Substitutions in a minibinder against a DUF192 domain-containing protein

The target is a DUF192 domain-containing protein from Bdellovibrionales.

Target sequence: MKQMWNKTQNTVLVPHLEVATAFVDRGVGLLKRASLNEQEGLWINPCNSIHTFFMKFSIDCIFVTKDLVVDDLVENVAPWKVVFPRWRSRSVIELPSGSIRKSNVKKGDQLNVVS

Starting binder sequence: NPRAILYKIMKKMTKKMEKMGKKIKKLMEKVEESGEGEEELGEAMSELFELLDIWYFLSQFFN

In silico complex, binder last:
């Protein structure tokens, strides 16, 4: 079981982290889901942009650098939207809508993956 | 400036894809309600996926 840890705040950001590393996984992983529970998140790597076409629920997006430093935070992305690329970002974490606010994650926070 | 040109192209593509998304939503509703429009829906979805492929390809040059 992989987790996303927030080292700066010493907290668990994503208790049940799924990882998408293949092209097919990047857009398909969430497309058939009716929901994403509060303990789940999808880390898409490499990725600096995402879309929500055909999705059935809103998500929060955390854009991170190669070193997993938080580069940008995009809250409450509705279905049928395109989130424009972030030029310093190398991957994206997709979370349930509200997760950024609940976790208090901030731009500049250092994250890491824990197994 | 190559980066500024790329940004402009991708911004225009984003607007086009979102417009197509609205069209696809309407076609999905039509097919669900009447069963009509399946061919039109398939064509619109194919065009959106082609644009998404190009858009993802271009996004790689943002770094």
């Amino acid at each position: 079981m992989k987790q996303m840890w927030n080292k700066t705040q010493n907290t668990v950001l994503v208790p049940h982290l799924e990882v998408a590393t293949a092209f097919v996984d990047r857009g398909v992983g969430l497309l058939k889901r009716a929901s994403l529970n509060e303990q789940e998140g999808l880390w898409i790597n490499p990725c600096n942009s995402i879309h929500t076409f055909f999705m059935k629920f809103s998500i929060d997006c955390i854009f991170v650098t190669k070193d997993l430093v938080v580069d940008d935070l995009v809250e409450n992305v509705a279905p049928w939207k395109v989130v424009f690329p972030r030029w310093r970002s190398r991957s994206v974490i997709e979370l349930p809508s509200g997760s950024i606010r609940k976790s208090n994650v901030k731009k500049g926070d250092q994250l890491n993956v824990v197994s | 400036n190559p980066r500024a040109i790329l940004y402009k192209i991708m911004k225009k593509m984003t607007k086009k894809m979102e417009k197509m998304g609205k069209k696809i939503k309407k076609l999905m509703e039509k097919v669900e309600e009447s069963g009509e429009g399946e061919e039109e829906l398939g064509e619109a979805m194919s065009e959106l996926f082609e644009l998404l492929d190009i858009w993802y390809f271009l996004s790689q040059f943002f770094n």

None of these binders has been made or tested, so every structure and binding effect is a computed prediction.

1. Q: What does R3Y+M10W do to the starting binder, the first parent? A: Predicted affinity falls sharply. In helix 1, position 3 only grazes target W87 either way, and W10 lies against target F84 and P85 as methionine did. Farther off, binder N63 loses its hydrogen bond to target R90 and binder F62 leaves target P85. The bulky tryptophan may shift the fit.

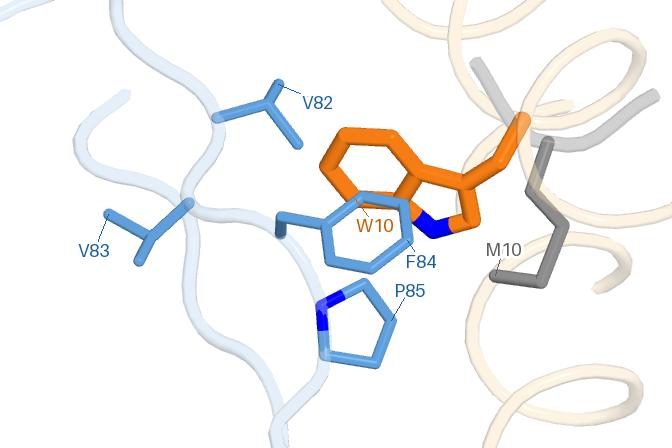
M10W near target V82, F84 and P85, with the old side chain gray, the new one orange and target residues blue. Here and below, any dashes link polar atoms that lie close in one sampled model; a bond that most other predictions lack is treated as absent in the text.

2. Q: How does I24G, in helix 1, compare with the parent? A: It is a much poorer predicted binder. Isoleucine rests against target F54 and W80, whereas glycine hardly reaches W80. Lost hydrophobic packing, and perhaps a looser helix, probably outweigh a new salt bridge from binder E32 to target K56.

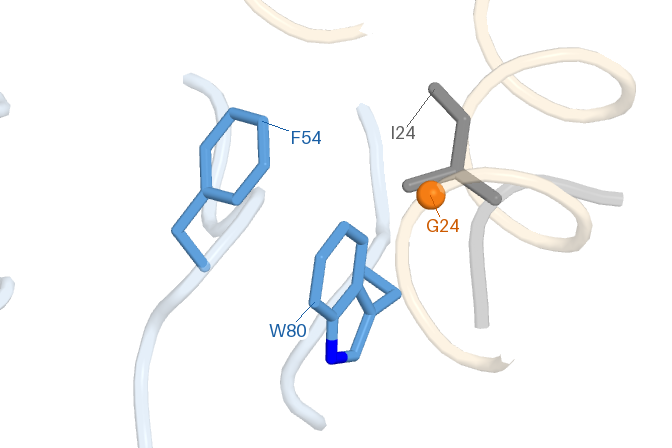
I24G beside target F54 and W80.

3. Q: What follows from K25V+F62V? A: The modelled interaction gets weaker. V25 in helix 1 keeps the contact with target W80. At the end of helix 2, V62 still meets target P85 and W87 but not F84, and neighbouring binder N63 loses target R90. This end may be less well anchored.

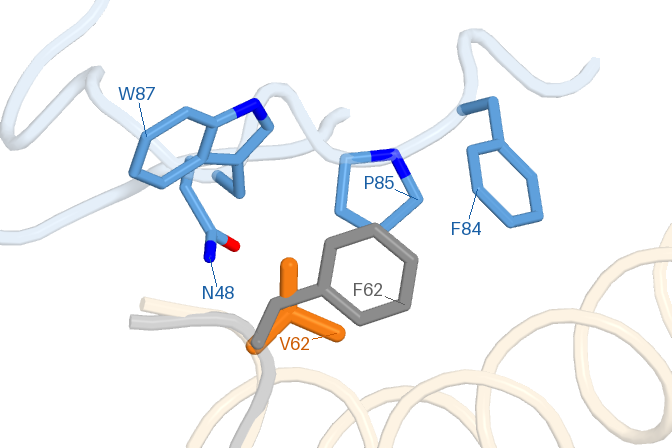
F62V with target N48, F84, P85 and W87.

4. Q: How does K25W+Y56T fare? A: Predicted affinity decreases. W25 gives up the steady contact that lysine's flexible chain made with target W80. In helix 2, the small T56 meets target R26 instead of H51, and binder N63 loses its hydrogen bond to target R90. Either substitution could be responsible.

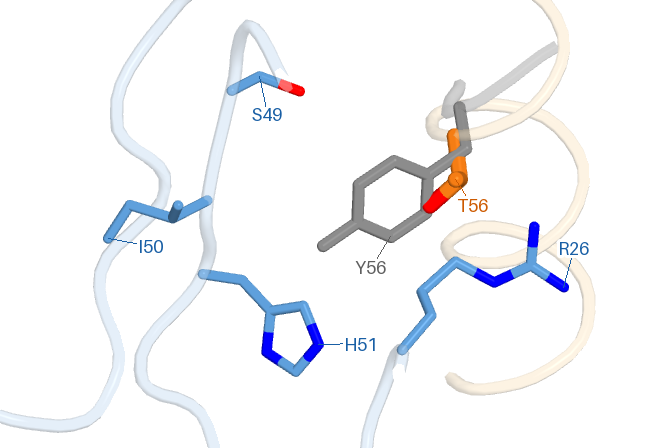
Y56T with target R26, S49, I50 and H51.

5. Q: What is the effect of Y7W+G21M, both in helix 1? A: The pair is predicted to destabilize the complex severely, and the binder cannot be placed reliably. In the parent, Y7 leans on target F84 and G21 just brushes target F53 and W80. Larger side chains may not fit, though no new contacts are available to confirm this.

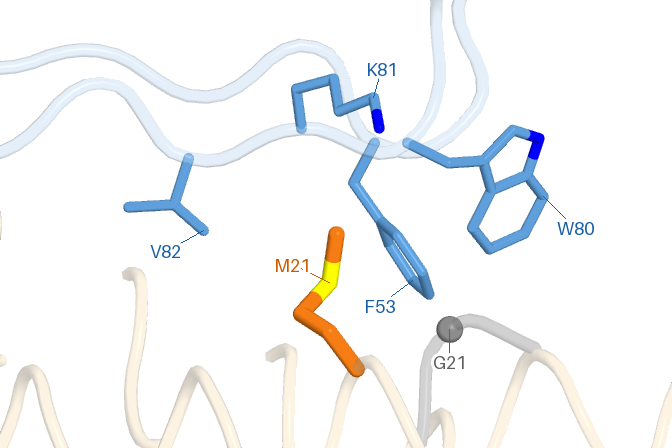
G21M near target F53, W80, K81 and V82.

6. Q: What happens with M10F+D53G? A: Predicted affinity drops steeply. F10 retains target F84 and P85, while binder position 53 has no lasting contact before or after. Helix 2 nevertheless shifts: binder W55 trades target P85 for I50 and H51, and binder S59 and N63 lose hydrogen bonds to target N48 and R90. A rigid ring at 10 or a helix-weakening glycine could explain this.

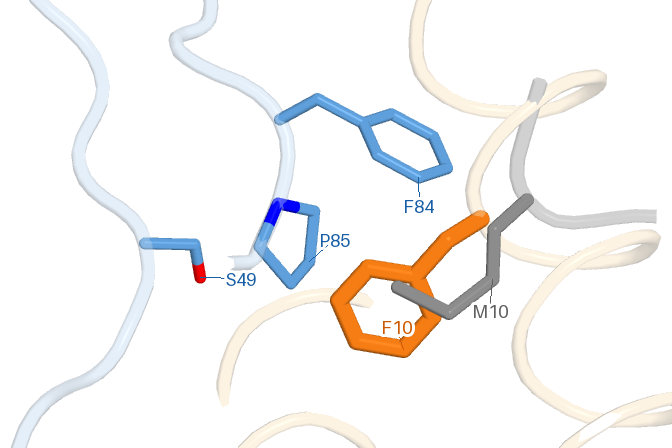
M10F with target S49, F84 and P85.

7. Q: How does the binder respond to M10K+K25E+F62N? A: The modelled interaction gets far weaker, with no dependable binding arrangement. Binder M10 and F62 had covered target F84 and P85, and binder K25 lay on target W80. Charged or polar replacements probably suit these greasy surfaces poorly, but their effects cannot be separated.

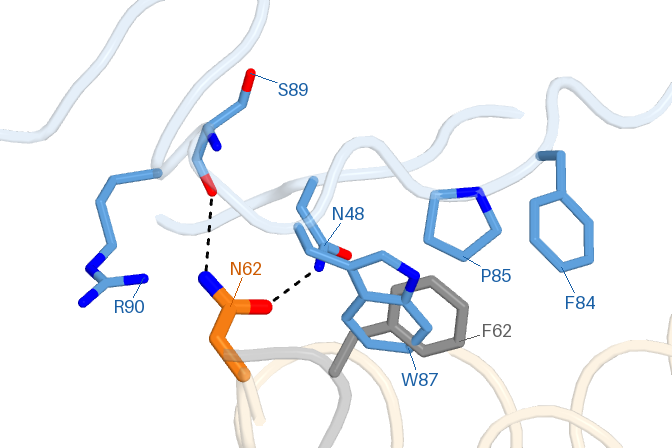
F62N near target N48, F84, P85, W87 and R90.

8. Q: Where does K25H+L48V stand against the parent? A: It is a far poorer predicted binder. H25 still touches target W80. In helix 2, leucine spanned target F53 and F54, but V48 reaches only F53, and binder L52 loses target F53. Thinner packing on these rings is a plausible contributor.

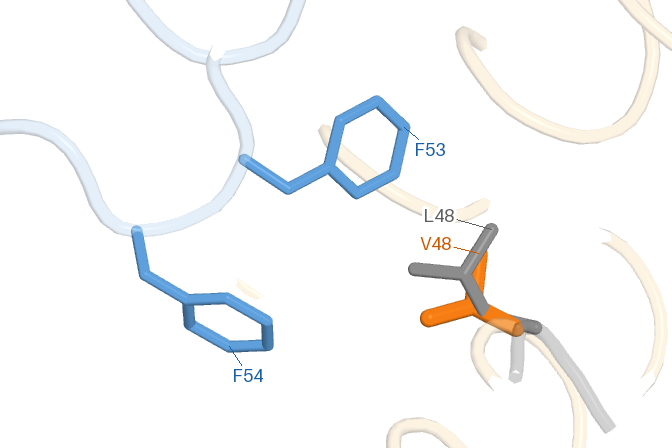
L48V beside target F53 and F54.

9. Q: What comes of K25R+M45K? A: Predicted affinity increases, and this candidate becomes the parent. R25 stays on target W80 and K45, in helix 2, stays on target F54, so the contacts do not explain the gain. Both long, positively charged side chains can lie along aromatic rings, which may help.

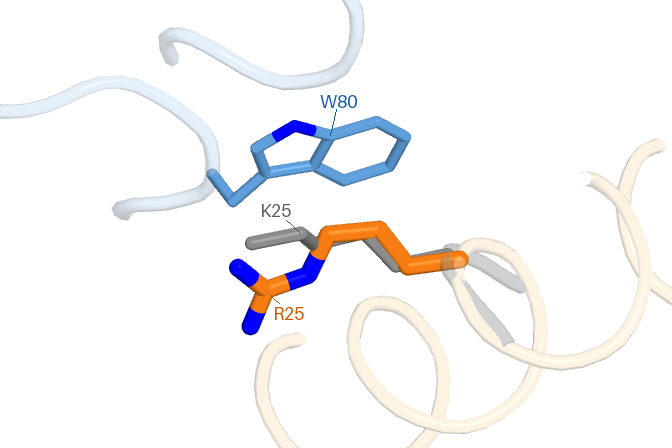
K25R beside target W80.

10. Q: What does M17V do in helix 1? A: It is predicted to destabilize the complex. Valine keeps methionine's contact with target F53 and adds V82, while binder Y56 loses target H51. The short, branched side chain may fill the space less well or suit the helix less, despite its extra partner.

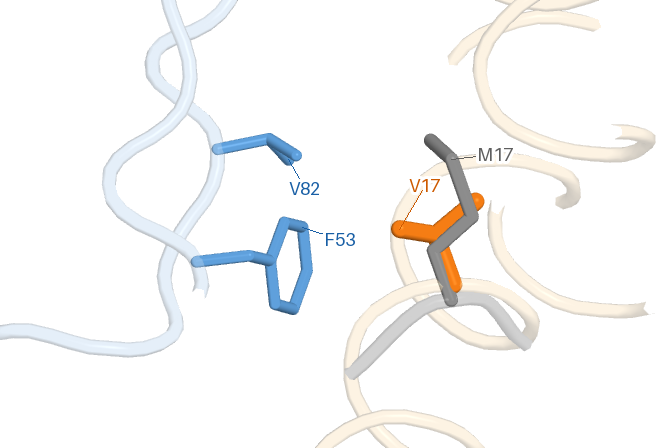
M17V with target F53 and V82.

11. Q: How does I24Q+L52D perform? A: Predicted affinity falls a long way, and the binder's position becomes uncertain. Binder I24 had covered target F54 and W80, and binder L52, in helix 2, target H51 and F53. Burying an amide and a negative charge against these rings is likely to be costly.

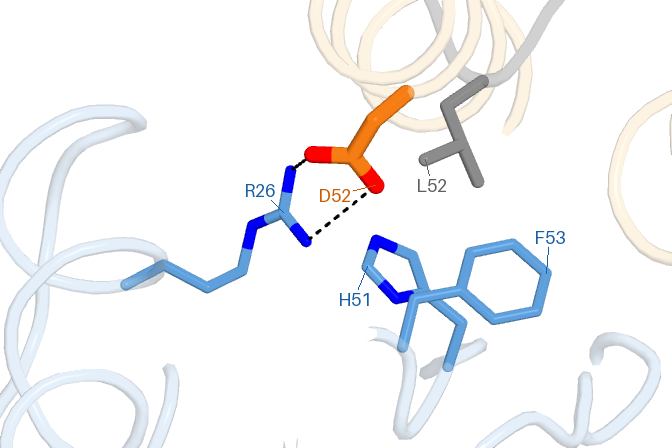
L52D near target R26, H51 and F53.

12. Q: What results from E18L, in helix 1? A: The modelled interaction gets stronger, making this the new parent. Glutamate hydrogen-bonded to the backbone of target V82. Leucine instead nestles against target F53 and K81, and binder K11 gains target F84. Nonpolar packing here appears to be worth more than the hydrogen bond.

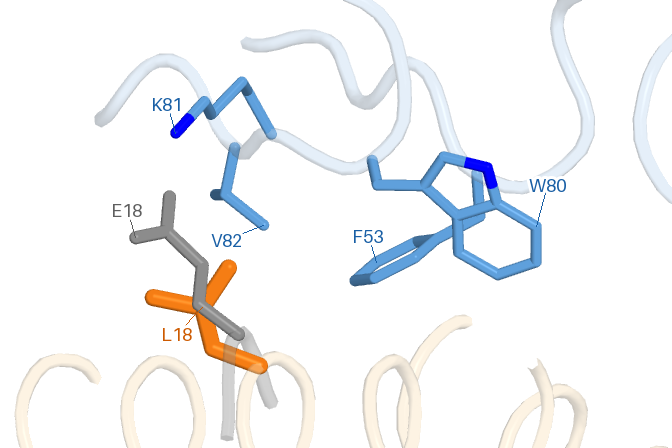
E18L with target F53, W80, K81 and V82.

13. Q: How does K11R+T14E+F62L compare? A: It is a better predicted binder, and all three substitutions carry forward. In helix 1, R11 keeps target F84 and E14 keeps target V82. Binder position 62 moves from target W87 to P85. Binder W55 now hydrogen-bonds to target S49 and reaches F84, while binder Y56 also meets target S49. Helix 2 may sit better, but no single substitution can be credited.

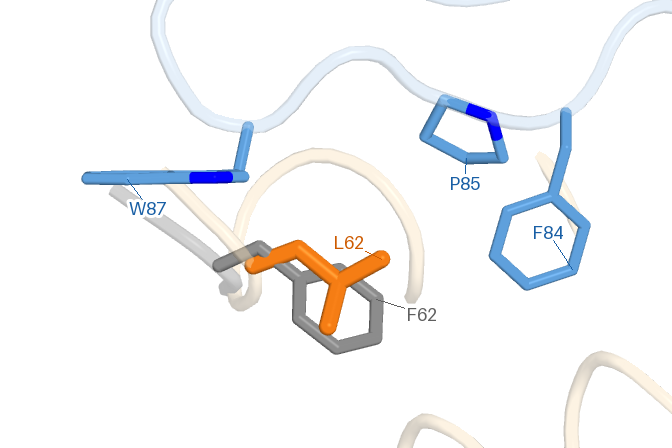
F62L with target F84, P85 and W87.

14. Q: What is the effect of L48M? A: Predicted affinity is essentially unchanged, so the parent stays. Methionine retains target F53 but not F54. Binder L18 picks up target F53, and binder Y56 loses target F23. A flexible hydrophobic side chain of similar size seems an adequate stand-in.

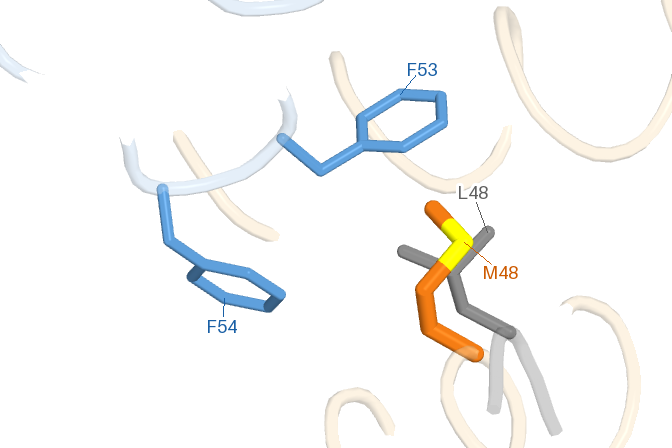
L48M beside target F53 and F54.

15. Q: What happens with M10L+E14K+S34E, all in helix 1? A: The modelled interaction holds about steady, and none is kept. L10 touches target F84 but not P85, K14 adds a hydrogen bond to the backbone of target V82, and position 34 still has no stable partner. Binder D53 gains a salt bridge to target R26, while binder S59 loses a hydrogen bond to target N48. Gains and losses may cancel.

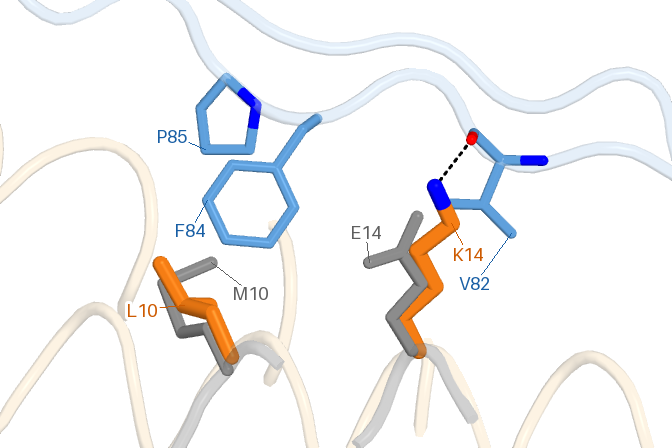
M10L and E14K with target V82, F84 and P85.

16. Q: How does L18F+L48V fare? A: Predicted affinity falls. F18 only skims target K81, where leucine sat snugly. V48 keeps both target F53 and F54 this time, and binder Y56 loses target F23. The ring may fit poorly at 18, although valine at 48 also appeared in candidate 8 and may share responsibility.

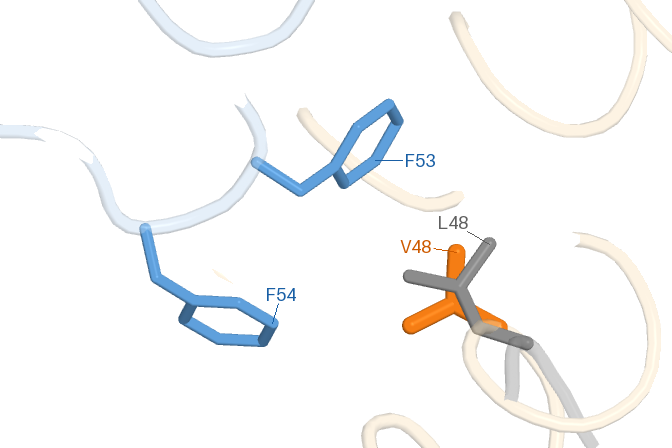
L48V with target F53 and F54.

17. Q: What does W55V do in helix 2? A: It is predicted to destabilize the complex greatly. Tryptophan hydrogen-bonds to target S49 and covers V82, F84 and P85, whereas valine holds no steady contact. Binder Y56 also loses target S49 and H51, including a hydrogen bond to the H51 backbone. The large indole ring probably anchors this stretch.

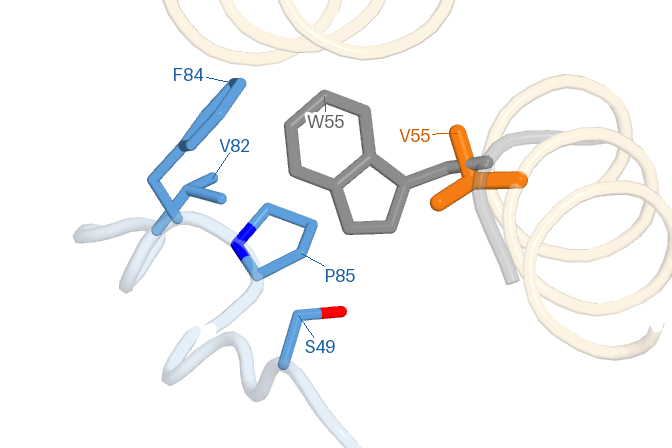
W55V with target S49, V82, F84 and P85.

The best design is candidate 13, which carries K11R+T14E+E18L+K25R+M45K+F62L. It is a far better predicted binder than the start, and its interface is modelled with confidence.

Final binder sequence: NPRAILYKIMRKMEKKMLKMGKKIRKLMEKVEESGEGEEELGEAKSELFELLDIWYFLSQFLN

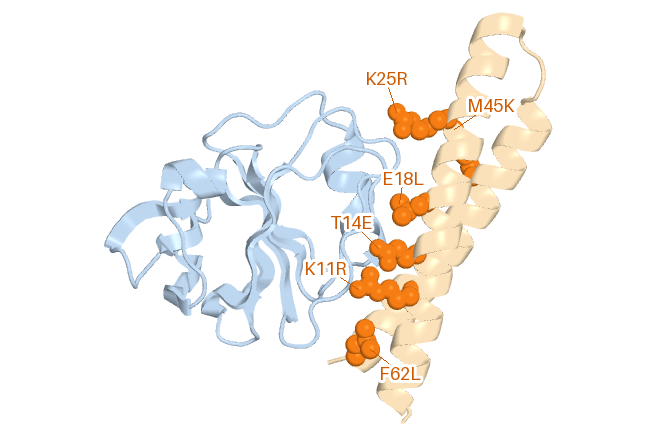
The final complex, with the target pale blue, the binder pale orange and side chains that differ from the start as orange spheres.

For this target, the predictions favor hydrophobic cover over the loop residues F53, F54 and W80. Binder M17, I24, M28, L48, F49 and L52 provide it, with methionine an acceptable alternative at 48. Leucine is favored at binder position 18, against target K81, and long basic side chains at 25 and 45 are favored as a pair.

On target V82, F84 and P85, the predictions favor binder W55, which offers both a broad ring and a hydrogen bond donor for target S49. Binder Y7, R11 and E14 flank it, along with methionine or possibly leucine at 10 and leucine at 62. Binder Y56, S59 and N63 add hydrogen bonds to target H51, N48 and the W87 and S89 backbone.

The predictions most clearly disfavor glycine at binder position 24 and valine at 17 or 55. Evidence from combined substitutions, which is less certain, also argues against aromatic rings at 10 or 18, added bulk at 7 and 21, small side chains at 48, 56 or 62, and polar or charged ones at 10, 24, 52 or 62.